# An antibody Fv against ubiquitin-related modifier 1

The starting design is an antibody Fv that sits across a sheet face and the C-terminal tail of fungal ubiquitin-related modifier 1. All structures and outcomes here are computed predictions, untested by experiment.

Target: MTDSIPIAVEFTGGLELLFSNQRKHQVALPASNPEGTPSTVGYLVKWLCENLIKDPRKEMFVLDDSVRPGILVLINDADWELEGEEKYELQANDEIVFVSTLHGG

Starting design: VH: QVQLQQSGPRLVRPSQTLSLTCAISGDSISNILAIWSWIRQSPSRGLEWLGRTLKGSSWVNDYAVSVKSRITVNPDTSRNQFTLQLNSVTPEDTALYYCARTELILSEGALILSYWGQGTLVTVSS VL: QSALTQPASVSGSPGQSITISCTGTSSNIGGFDYVSWYQQHPDKAPKVLLYEVSKRASGVSSRFSGSKSGNTASLTISGLQAEDQADYHCSSQDLDYGFVFGGGTKLTVL

The two are predicted to dock like this:
Amino acid sequence: MTDSIPIAVEFTGGLELLFSNQRKHQVALPASNPEGTPSTVGYLVKWLCENLIKDPRKEMFVLDDSVRPGILVLINDADWELEGEEKYELQANDEIVFVSTLHGG
Amino acid sequence: QVQLQQSGPRLVRPSQTLSLTCAISGDSISNILAIWSWIRQSPSRGLEWLGRTLKGSSWVNDYAVSVKSRITVNPDTSRNQFTLQLNSVTPEDTALYYCARTELILSEGALILSYWGQGTLVTVSS
Amino acid sequence: QSALTQPASVSGSPGQSITISCTGTSSNIGGFDYVSWYQQHPDKAPKVLLYEVSKRASGVSSRFSGSKSGNTASLTISGLQAEDQADYHCSSQDLDYGFVFGGGTKLTVL
């Protein structure tokens, strides 16, 4: 049994379409990436695309393995820019929200 | 509170560039909870979203397919404003142009297009 | 052509209820709950009435309500008043075009 951490993930603004039209997901993420370092938001994004996505249009979510520009990312209600973005080391029970802004014009 | 004030020429000749400015008061253009857009309106096409700029990790622009080859939207943080440039205009670009601000309400995850400039009627004619 | 279809005009008498439709496809109205409605009086900018299908913007009367079924969203105005005479627009998220508007509906109060 590998170590995993519980992460709450939410998709809004149309992104939920890619994930079975479900906004909220409870994810058991590996505590470490394949290279043995602690899992980050960047790894979570890759993991979601490999393990949870149900729609082939992942360009709505990622470009070049990074979150698509124009998607707002919140880490525990704070903008991820304040927390180190892709490099933020995840903690158990972190709440990560991805918001597409396309529906706002 | 938030107000959008438009300025720019009202007559533009075919093949030239249409340029409009939207000055912002009561908010910052760098507000990550805001989206800054241009929308136009004509009798034949109704309201038409043209494009937007927003501050994410960096500045992000998105443009409507119909004008993507001709449009640029630029933020200007020093003047707290954003601009529209539409190149190579034709009479089909005659319209009432609006700038607009969408507000993200974090507690709901809702995006509401609630602030509009006063509108600028631009005529493209010889 | 507008991506979303609205009737060109609708009319009603004071006190009546009227409904304005906004029809799209599974790529927009049918696939998302991100429909908004705007009121526009002559020579004025549009003003948001509803967002997310049925939620009223701040200060908007409860006489305005919204719904959708399948690919069609509806704005209902109850207790029609003279000041409701205006143009009404819908908008939606769209999978292909991002954000789209309807063609607009002129409401006349007789």
């Amino acid at each position: 049994m590998t170590d995993s951490i519980p992460i709450a993930v939410e998709f809004t603004g149309g992104l939920e379409l890619l994930f079975s039209n479900q906004r909220k997901h409870q994810v058991a993420l590996p505590a470490s990436n394949p290279e043995g370092t602690p899992s980050t938001v960047g790894y979570l994004v890759k993991w979601l695309c490999e393990n949870l996505i149900k729609d082939p249009r992942k360009e709505m979510f990622v470009l070049d393995d990074s979150v698509r520009p124009g998607i707002l990312v919140l880490i525990n209600d704070a903008d991820w820019e304040l927390e180190g973005e892709e490099k933020y080391e995840l903690q158990a029970n972190d709440e990560i929200v991805f918001v597409s802004t396309l529906h706002g014009g | 509170q938030v107000q959008l004030q438009q300025s720019g020429p009202r007559l533009v000749r075919p093949s030239q560039t249409l340029s409009l400015t939207c000055a912002i008061s009561g908010d910052s253009i760098s507000n990550i909870l805001a989206i800054w857009s241009w929308i136009r309106q004509s009798p034949s096409r109704g309201l038409e979203w043209l494009g937007r700029t927003l501050k994410g990790s960096s500045w992000v622009n998105d443009y409507a397919v119909s004008v993507k080859s001709r449009i640029t939207v630029n933020p200007d943080t020093s003047r707290n404003q954003f601009t529209l440039q539409l190149n190579s205009v034709t009479p089909e670009d005659t319209a009432l142009y609006y700038c607009a601000r969408t507000e993200l309400i974090l507690s709901e995850g809702a995006l509401i297009l609630s602030y509009w400039g006063q509108g600028t009627l631009v005529t493209v004619s010889s | 052509q507008s991506a979303l279809t609205q009737p060109a005009s609708v009319s009603g008498s004071p006190g009546q209820s009227i409904t304005i439709s906004c029809t799209g496809t599974s790529s927009n109205i049918g696939g998302f709950d991100y429909v908004s409605w705007y009121q526009q009086h002559p020579d004025k900018a549009p003003k948001v009435l509803l967002y997310e299908v049925s939620k009223r913007a701040s200060g908007v009367s409860s006489r305005f309500s919204g719904s959708k079924s399948g690919n069609t969203a509806s704005l209902t105005i109850s207790g029609l008043q003279a000041e409701d005479q205006a143009d009404y627009h819908c908008s939606s998220q769209d999978l292909d075009y991002g954000f789209v508007f309807g063609g607009g509906t002129k409401l006349t109060v007789l």

Binder residues are marked VH or VL, and unmarked residues belong to the target. Numbering is sequential along each chain.

The tail, Thr101 to Gly105, lies against VH Trp49, VH Arg52, VH Leu111 and VL Phe99. CDR-H3 covers the strand residues Leu72 and Leu74, while CDR-L1 meets Gly13, Gly14 and Leu17.

## 1. VL Tyr34Ser and VL Phe99Leu

When VL Tyr34Ser and VL Phe99Leu are introduced, the predicted complex is weaker. The tyrosine hydrogen-bonds to Glu16 and the Gly13 backbone, and the phenylalanine lines the tail. The mutant cannot be placed reliably, so the cause is uncertain and the start remains the running best.

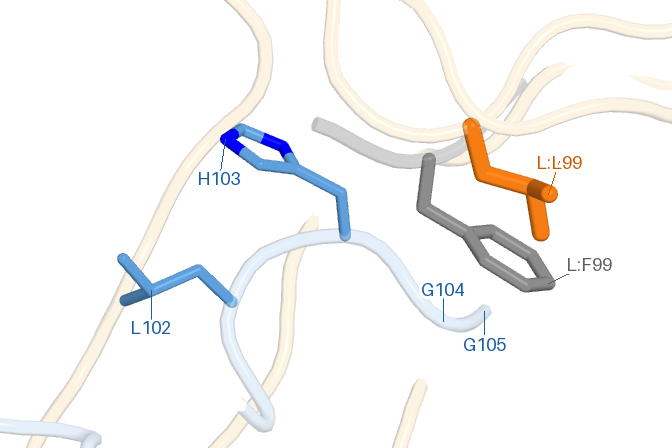
VL Phe99Leu near Leu102 to Gly105, with the old side chain gray, the new one orange and target residues blue. Each close-up shows one of several predicted models, with close polar atoms joined by dashes; some don't hold up in repeat predictions, and the text doesn't count them.

## 2. VH Gly109Arg

Following VH Gly109Arg, the Fv is predicted to bind far more strongly. This CDR-H3 glycine has no lasting contact, whereas arginine lies against Thr12 and Val97 and forms salt bridges with Glu10 and Asp77. Reaching an unused acidic patch probably explains the gain. The mutant becomes the running best.

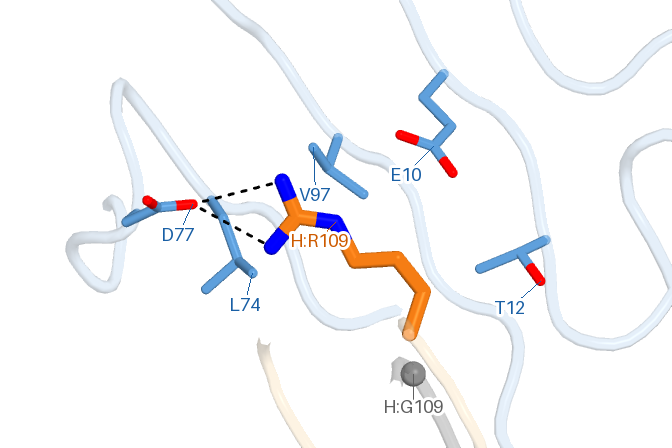
VH Gly109Arg with Glu10, Thr12, Asp77 and Val97.

## 3. VL Glu52Trp

The computed effect of VL Glu52Trp is strongly unfavorable, and it is dropped. The CDR-L2 glutamate forms a salt bridge with Arg23, which a bulky, neutral indole cannot reproduce. That loss may be responsible, though the mutant has no dependable structure.

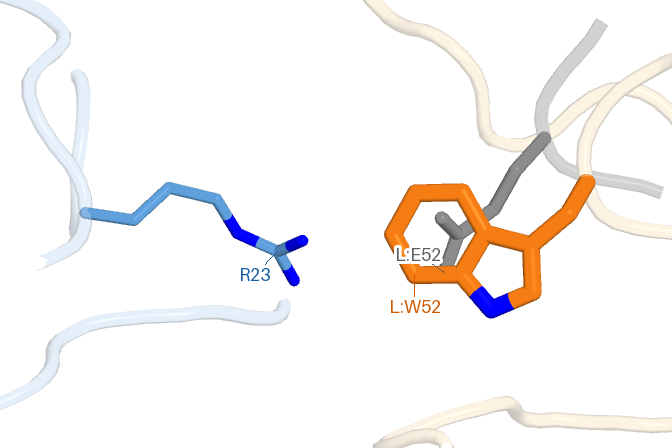
VL Glu52Trp with Arg23.

## 4. VH Arg109Thr

Here VH Arg109Thr lowers predicted binding. Threonine still touches Glu10 and Thr12 but gives up Val97 and the salt bridges, apparently without compensation. Arginine stays.

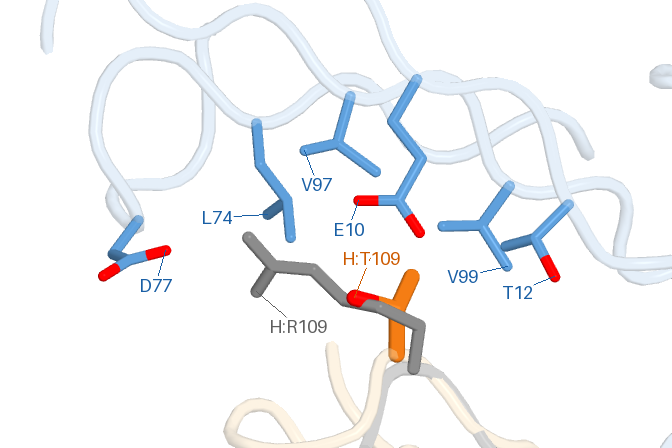
VH Arg109Thr with Glu10, Thr12, Asp77 and Val97.

## 5. VH Gly56Gln

The VH Gly56Gln mutant, set against the running best, is a stronger binder in the model. Glycine in CDR-H2 only grazes Glu81, while glutamine hydrogen-bonds to the backbone of Gly70 and Ile71. These bonds seem to outweigh the one lost between VH Ser57 and Glu85, and the mutation is kept.

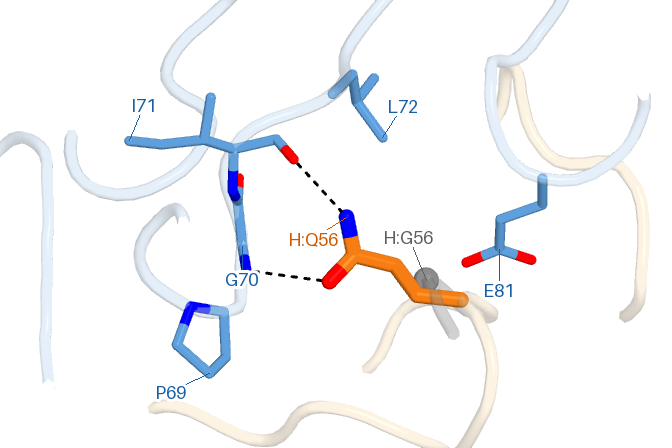
VH Gly56Gln with Gly70, Ile71 and Glu81.

## 6. VL Phe32Met

With VL Phe32Met, the predicted complex is about as tight. Methionine keeps the ring's contact with Leu17 but not with Gly14, suggesting that a flexible hydrophobic group suffices here. Phenylalanine is retained.

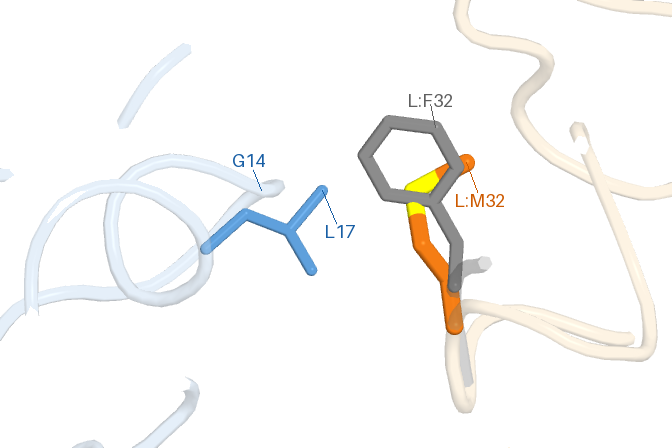
VL Phe32Met with Gly14 and Leu17.

## 7. VL Gly31Leu and VL Phe99Lys

Following VL Gly31Leu and VL Phe99Lys, modelled binding is stronger. Leucine rests against the helix residue Leu17, which glycine scarcely reaches. In CDR-L3, contact moves from His103 to Gly104 as lysine replaces the ring. Added hydrophobic burial and a positive charge near the C-terminus could each help, but their shares are unknown. Both mutations carry forward.

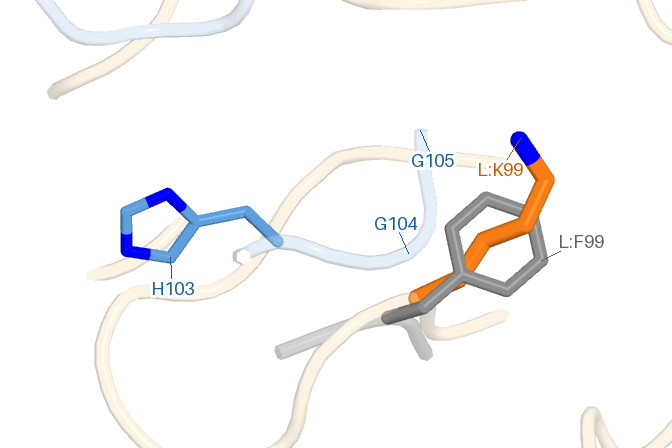
VL Phe99Lys with His103, Gly104 and Gly105.

## 8. VH Arg52His

VH Arg52His is neutral for predicted binding and is not adopted. Arginine hydrogen-bonds to the backbone and side chain of Thr101, whereas histidine leans against Thr101 and Gly104. Packing appears to make up for the polar contacts.

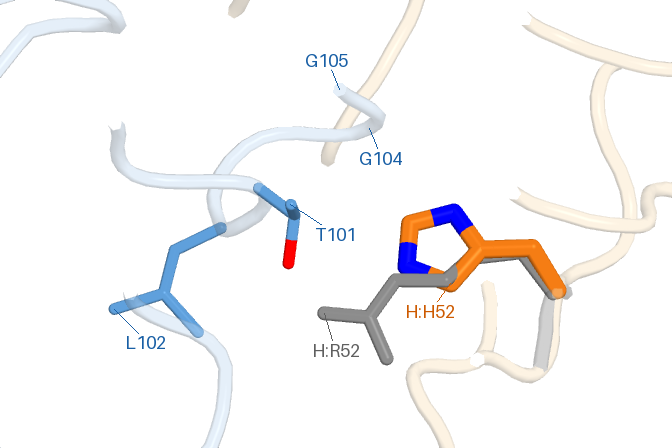
VH Arg52His with Thr101 and Gly104.

## 9. VH Lys55Arg and VH Leu113Ile

Here VH Lys55Arg and VH Leu113Ile keep computed binding steady. Neither position holds the target consistently in the running best or the mutant, and both changes preserve side-chain character. Neither is kept.

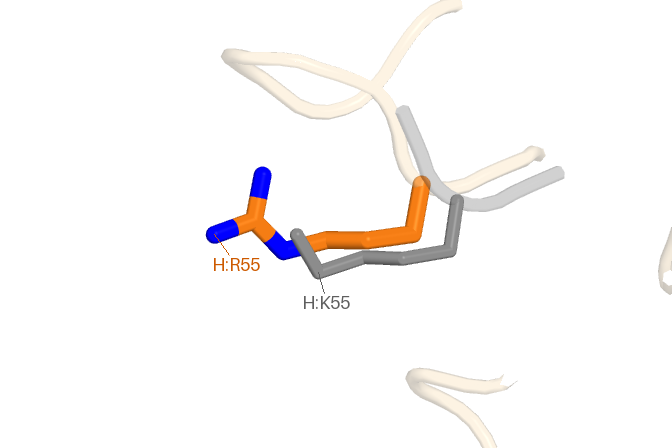
VH Lys55Arg, with no target residue near enough to draw.

## 10. VH Leu104Arg and VH Arg109Lys

The mutant with VH Leu104Arg and VH Arg109Lys is a far weaker predicted binder. The new arginine trades leucine's contact with Val99 for Leu72 and hydrogen bonds to Thr101 and the Gly70 backbone. Lysine, despite its charge, keeps none of the salt bridges to Glu10, Asp77 and Glu95. The Fv also shifts, and VH Gln56 loses its bond to Gly70. Either mutation could drive this, and both are discarded.

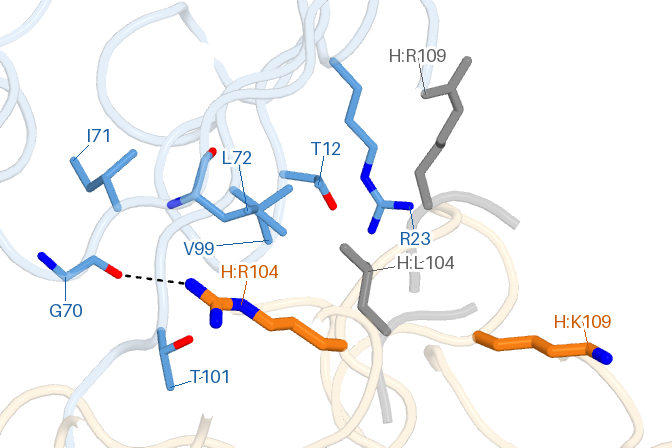
VH Leu104Arg and VH Arg109Lys with Gly70, Leu72, Val99 and Thr101.

## 11. VL Leu31Tyr

When VL Leu31Tyr is introduced, predicted affinity is essentially unchanged. Tyrosine still covers Leu17 and adds a hydrogen bond to Arg57, perhaps offset by VL Gln93 losing its bond to Gly13. Leucine stays.

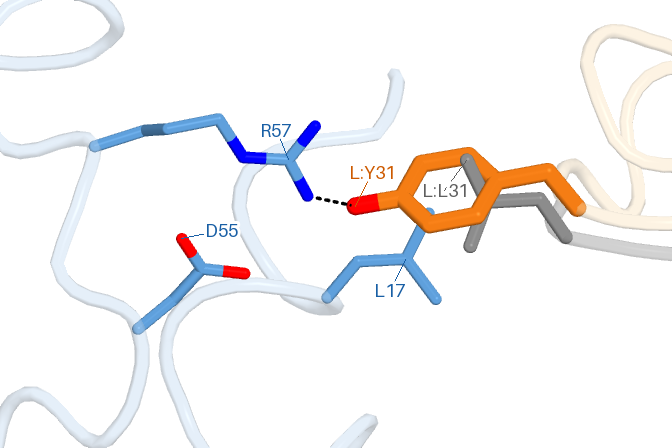
VL Leu31Tyr with Leu17, Asp55 and Arg57.

## 12. VL Gln93Thr

Following VL Gln93Thr, the Fv is expected to bind about as strongly as before. The shorter threonine keeps contact with His103 but lacks the hydrogen bond to the Gly13 backbone, which therefore looks dispensable. The running best is unchanged.

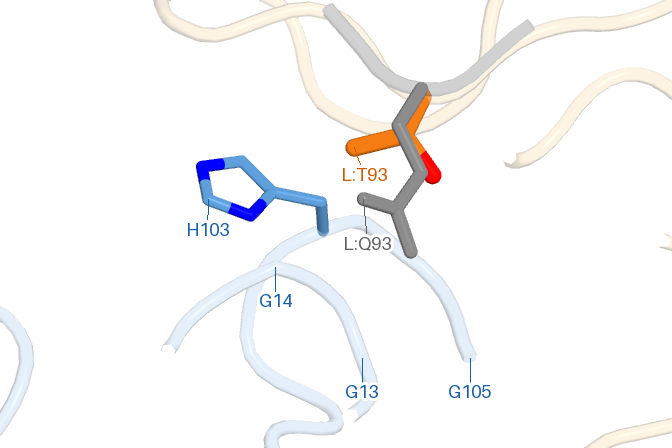
VL Gln93Thr with Gly13 and His103.

## 13. VH Arg52Ser and VL Gln93Asn

The modelled effect of VH Arg52Ser with VL Gln93Asn is neutral. Serine lets go of Thr101, while asparagine moves the hydrogen bond from the backbone of Gly13 to that of His103 and also touches Gly104. Gains and losses may cancel, and the pair is set aside.

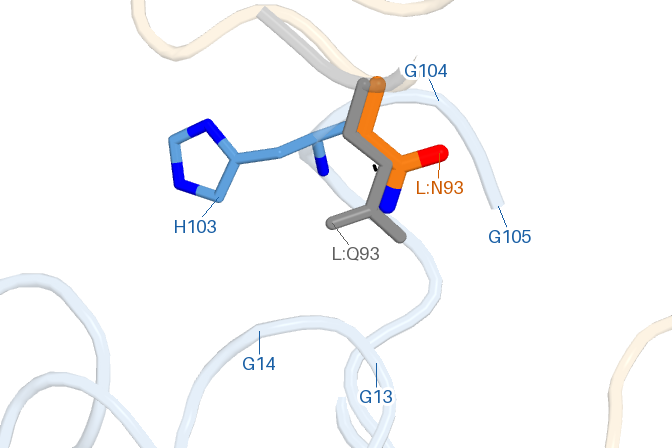
VL Gln93Asn with Gly13, His103 and Gly104.

## 14. VH Ile32Arg and VL Tyr34Leu

Here VH Ile32Arg and VL Tyr34Leu raise predicted binding. Isoleucine in CDR-H1 offers Asp79 only a nonpolar surface, whereas arginine forms salt bridges with Asp79 and Glu81. Leucine stays against Gly13 but forfeits tyrosine's hydrogen bonds. Charge pairing is a plausible cause, although neither mutation is tested alone. Both join the running best.

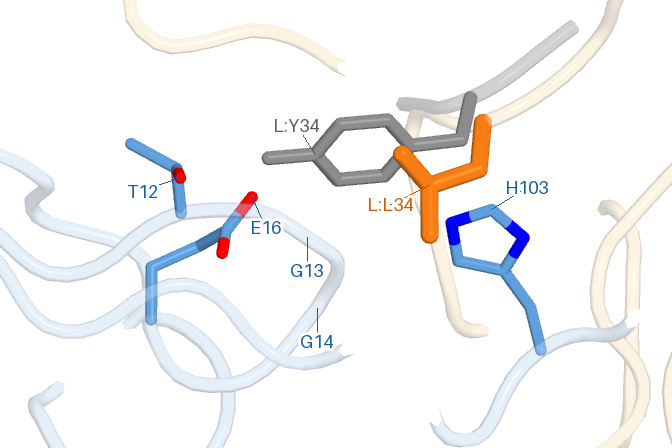
VL Tyr34Leu with Gly13, Gly14 and Glu16.

## 15. VH Thr102His and VH Leu111Asn

The mutant with VH Thr102His and VH Leu111Asn is a weaker binder in the model and is rejected. Where threonine just brushes Gly105, histidine packs against it and bonds to the Gly104 backbone. Asparagine, however, largely loses leucine's hold on Val99 and Thr101, and VH Leu104 leaves Leu74 and Val99. Lost hydrophobic packing may outweigh the new bond.

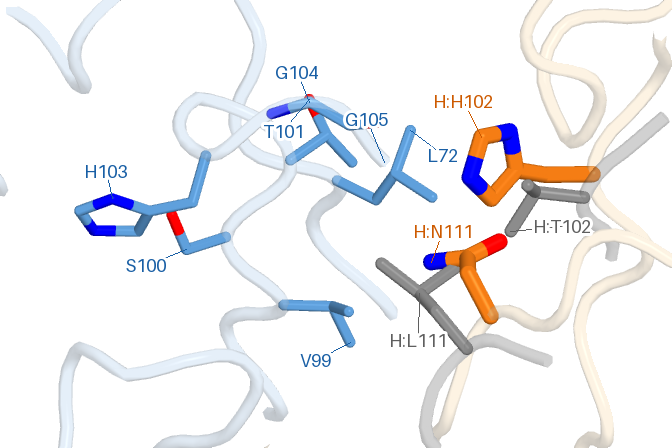
VH Thr102His and VH Leu111Asn with Val99, Thr101, Gly104 and Gly105.

## 16. VH Leu106Gln and VH Arg109Asn

When VH Leu106Gln and VH Arg109Asn are introduced, the computed complex is about as tight. Asparagine loses the salt bridges but hydrogen-bonds to Glu10 and preserves contact with Val97 and Thr12. Glutamine bonds to the backbone of Asp77, a residue that leucine hardly meets. Neutral hydrogen bonds can apparently serve this patch too, though the pair is not carried forward.

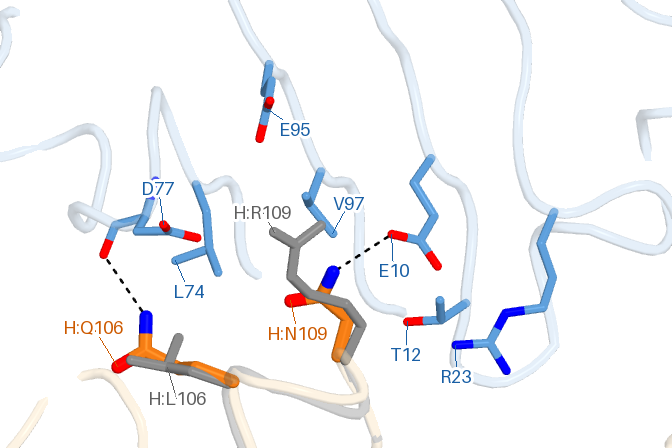
VH Leu106Gln and VH Arg109Asn with Glu10, Thr12, Asp77 and Val97.

## 17. VH Val60Phe

Following VH Val60Phe, predicted binding is much as before. The ring extends valine's contact with Pro69 to Gly70 and Leu102, while VH Gln56 stops packing against Gly70. The extra bulk brings no evident net benefit, so valine stays.

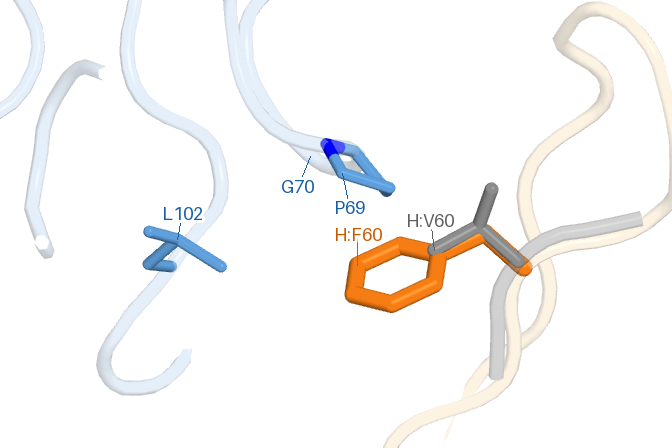
VH Val60Phe with Pro69, Gly70 and Leu102.

## The final design and what the target wants

The overall best is mutant 14, which carries VH Ile32Arg, Gly56Gln and Gly109Arg with VL Gly31Leu, Tyr34Leu and Phe99Lys. Its interface is modelled with confidence, and it is predicted to bind far better than the start.

Final design: VH: QVQLQQSGPRLVRPSQTLSLTCAISGDSISNRLAIWSWIRQSPSRGLEWLGRTLKQSSWVNDYAVSVKSRITVNPDTSRNQFTLQLNSVTPEDTALYYCARTELILSERALILSYWGQGTLVTVSS VL: QSALTQPASVSGSPGQSITISCTGTSSNIGLFDLVSWYQQHPDKAPKVLLYEVSKRASGVSSRFSGSKSGNTASLTISGLQAEDQADYHCSSQDLDYGKVFGGGTKLTVL

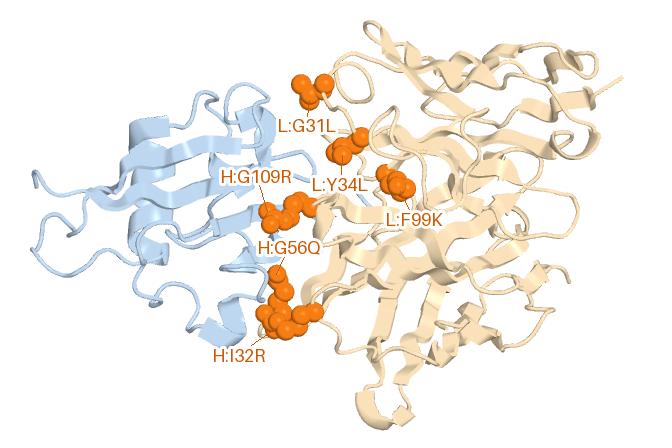
The final complex, with the target pale blue, the binder pale orange and side chains that differ from the start as orange spheres.

The predictions favor polar partners for the target's charged patches. The clearest case is arginine at VH 109, facing Glu10, Asp77 and Glu95, although asparagine serves when paired with VH Gln106. They also favor glutamine at VH 56 for the Gly70 and Ile71 backbone, and glutamate at VL 52 opposite Arg23. Support for VH Arg32 beside Asp79 and Glu81, and for VL Leu31, VL Leu34 and VL Lys99, comes only from paired mutations.

Elsewhere the models prefer hydrophobic cover, with leucines at VH 104 and VH 111 over Leu74, Val99 and Thr101, and CDR-L1 side chains against Leu17. VH 52, VH 60, VL 31, VL 32 and VL 93 accept alternatives with little predicted change.

The predictions argue against glycine or threonine at VH 109, tryptophan at VL 52, and serine at VL 34 combined with leucine at VL 99. Charged or polar replacements at VH 104 and VH 111 also look risky, though each is seen only alongside another mutation.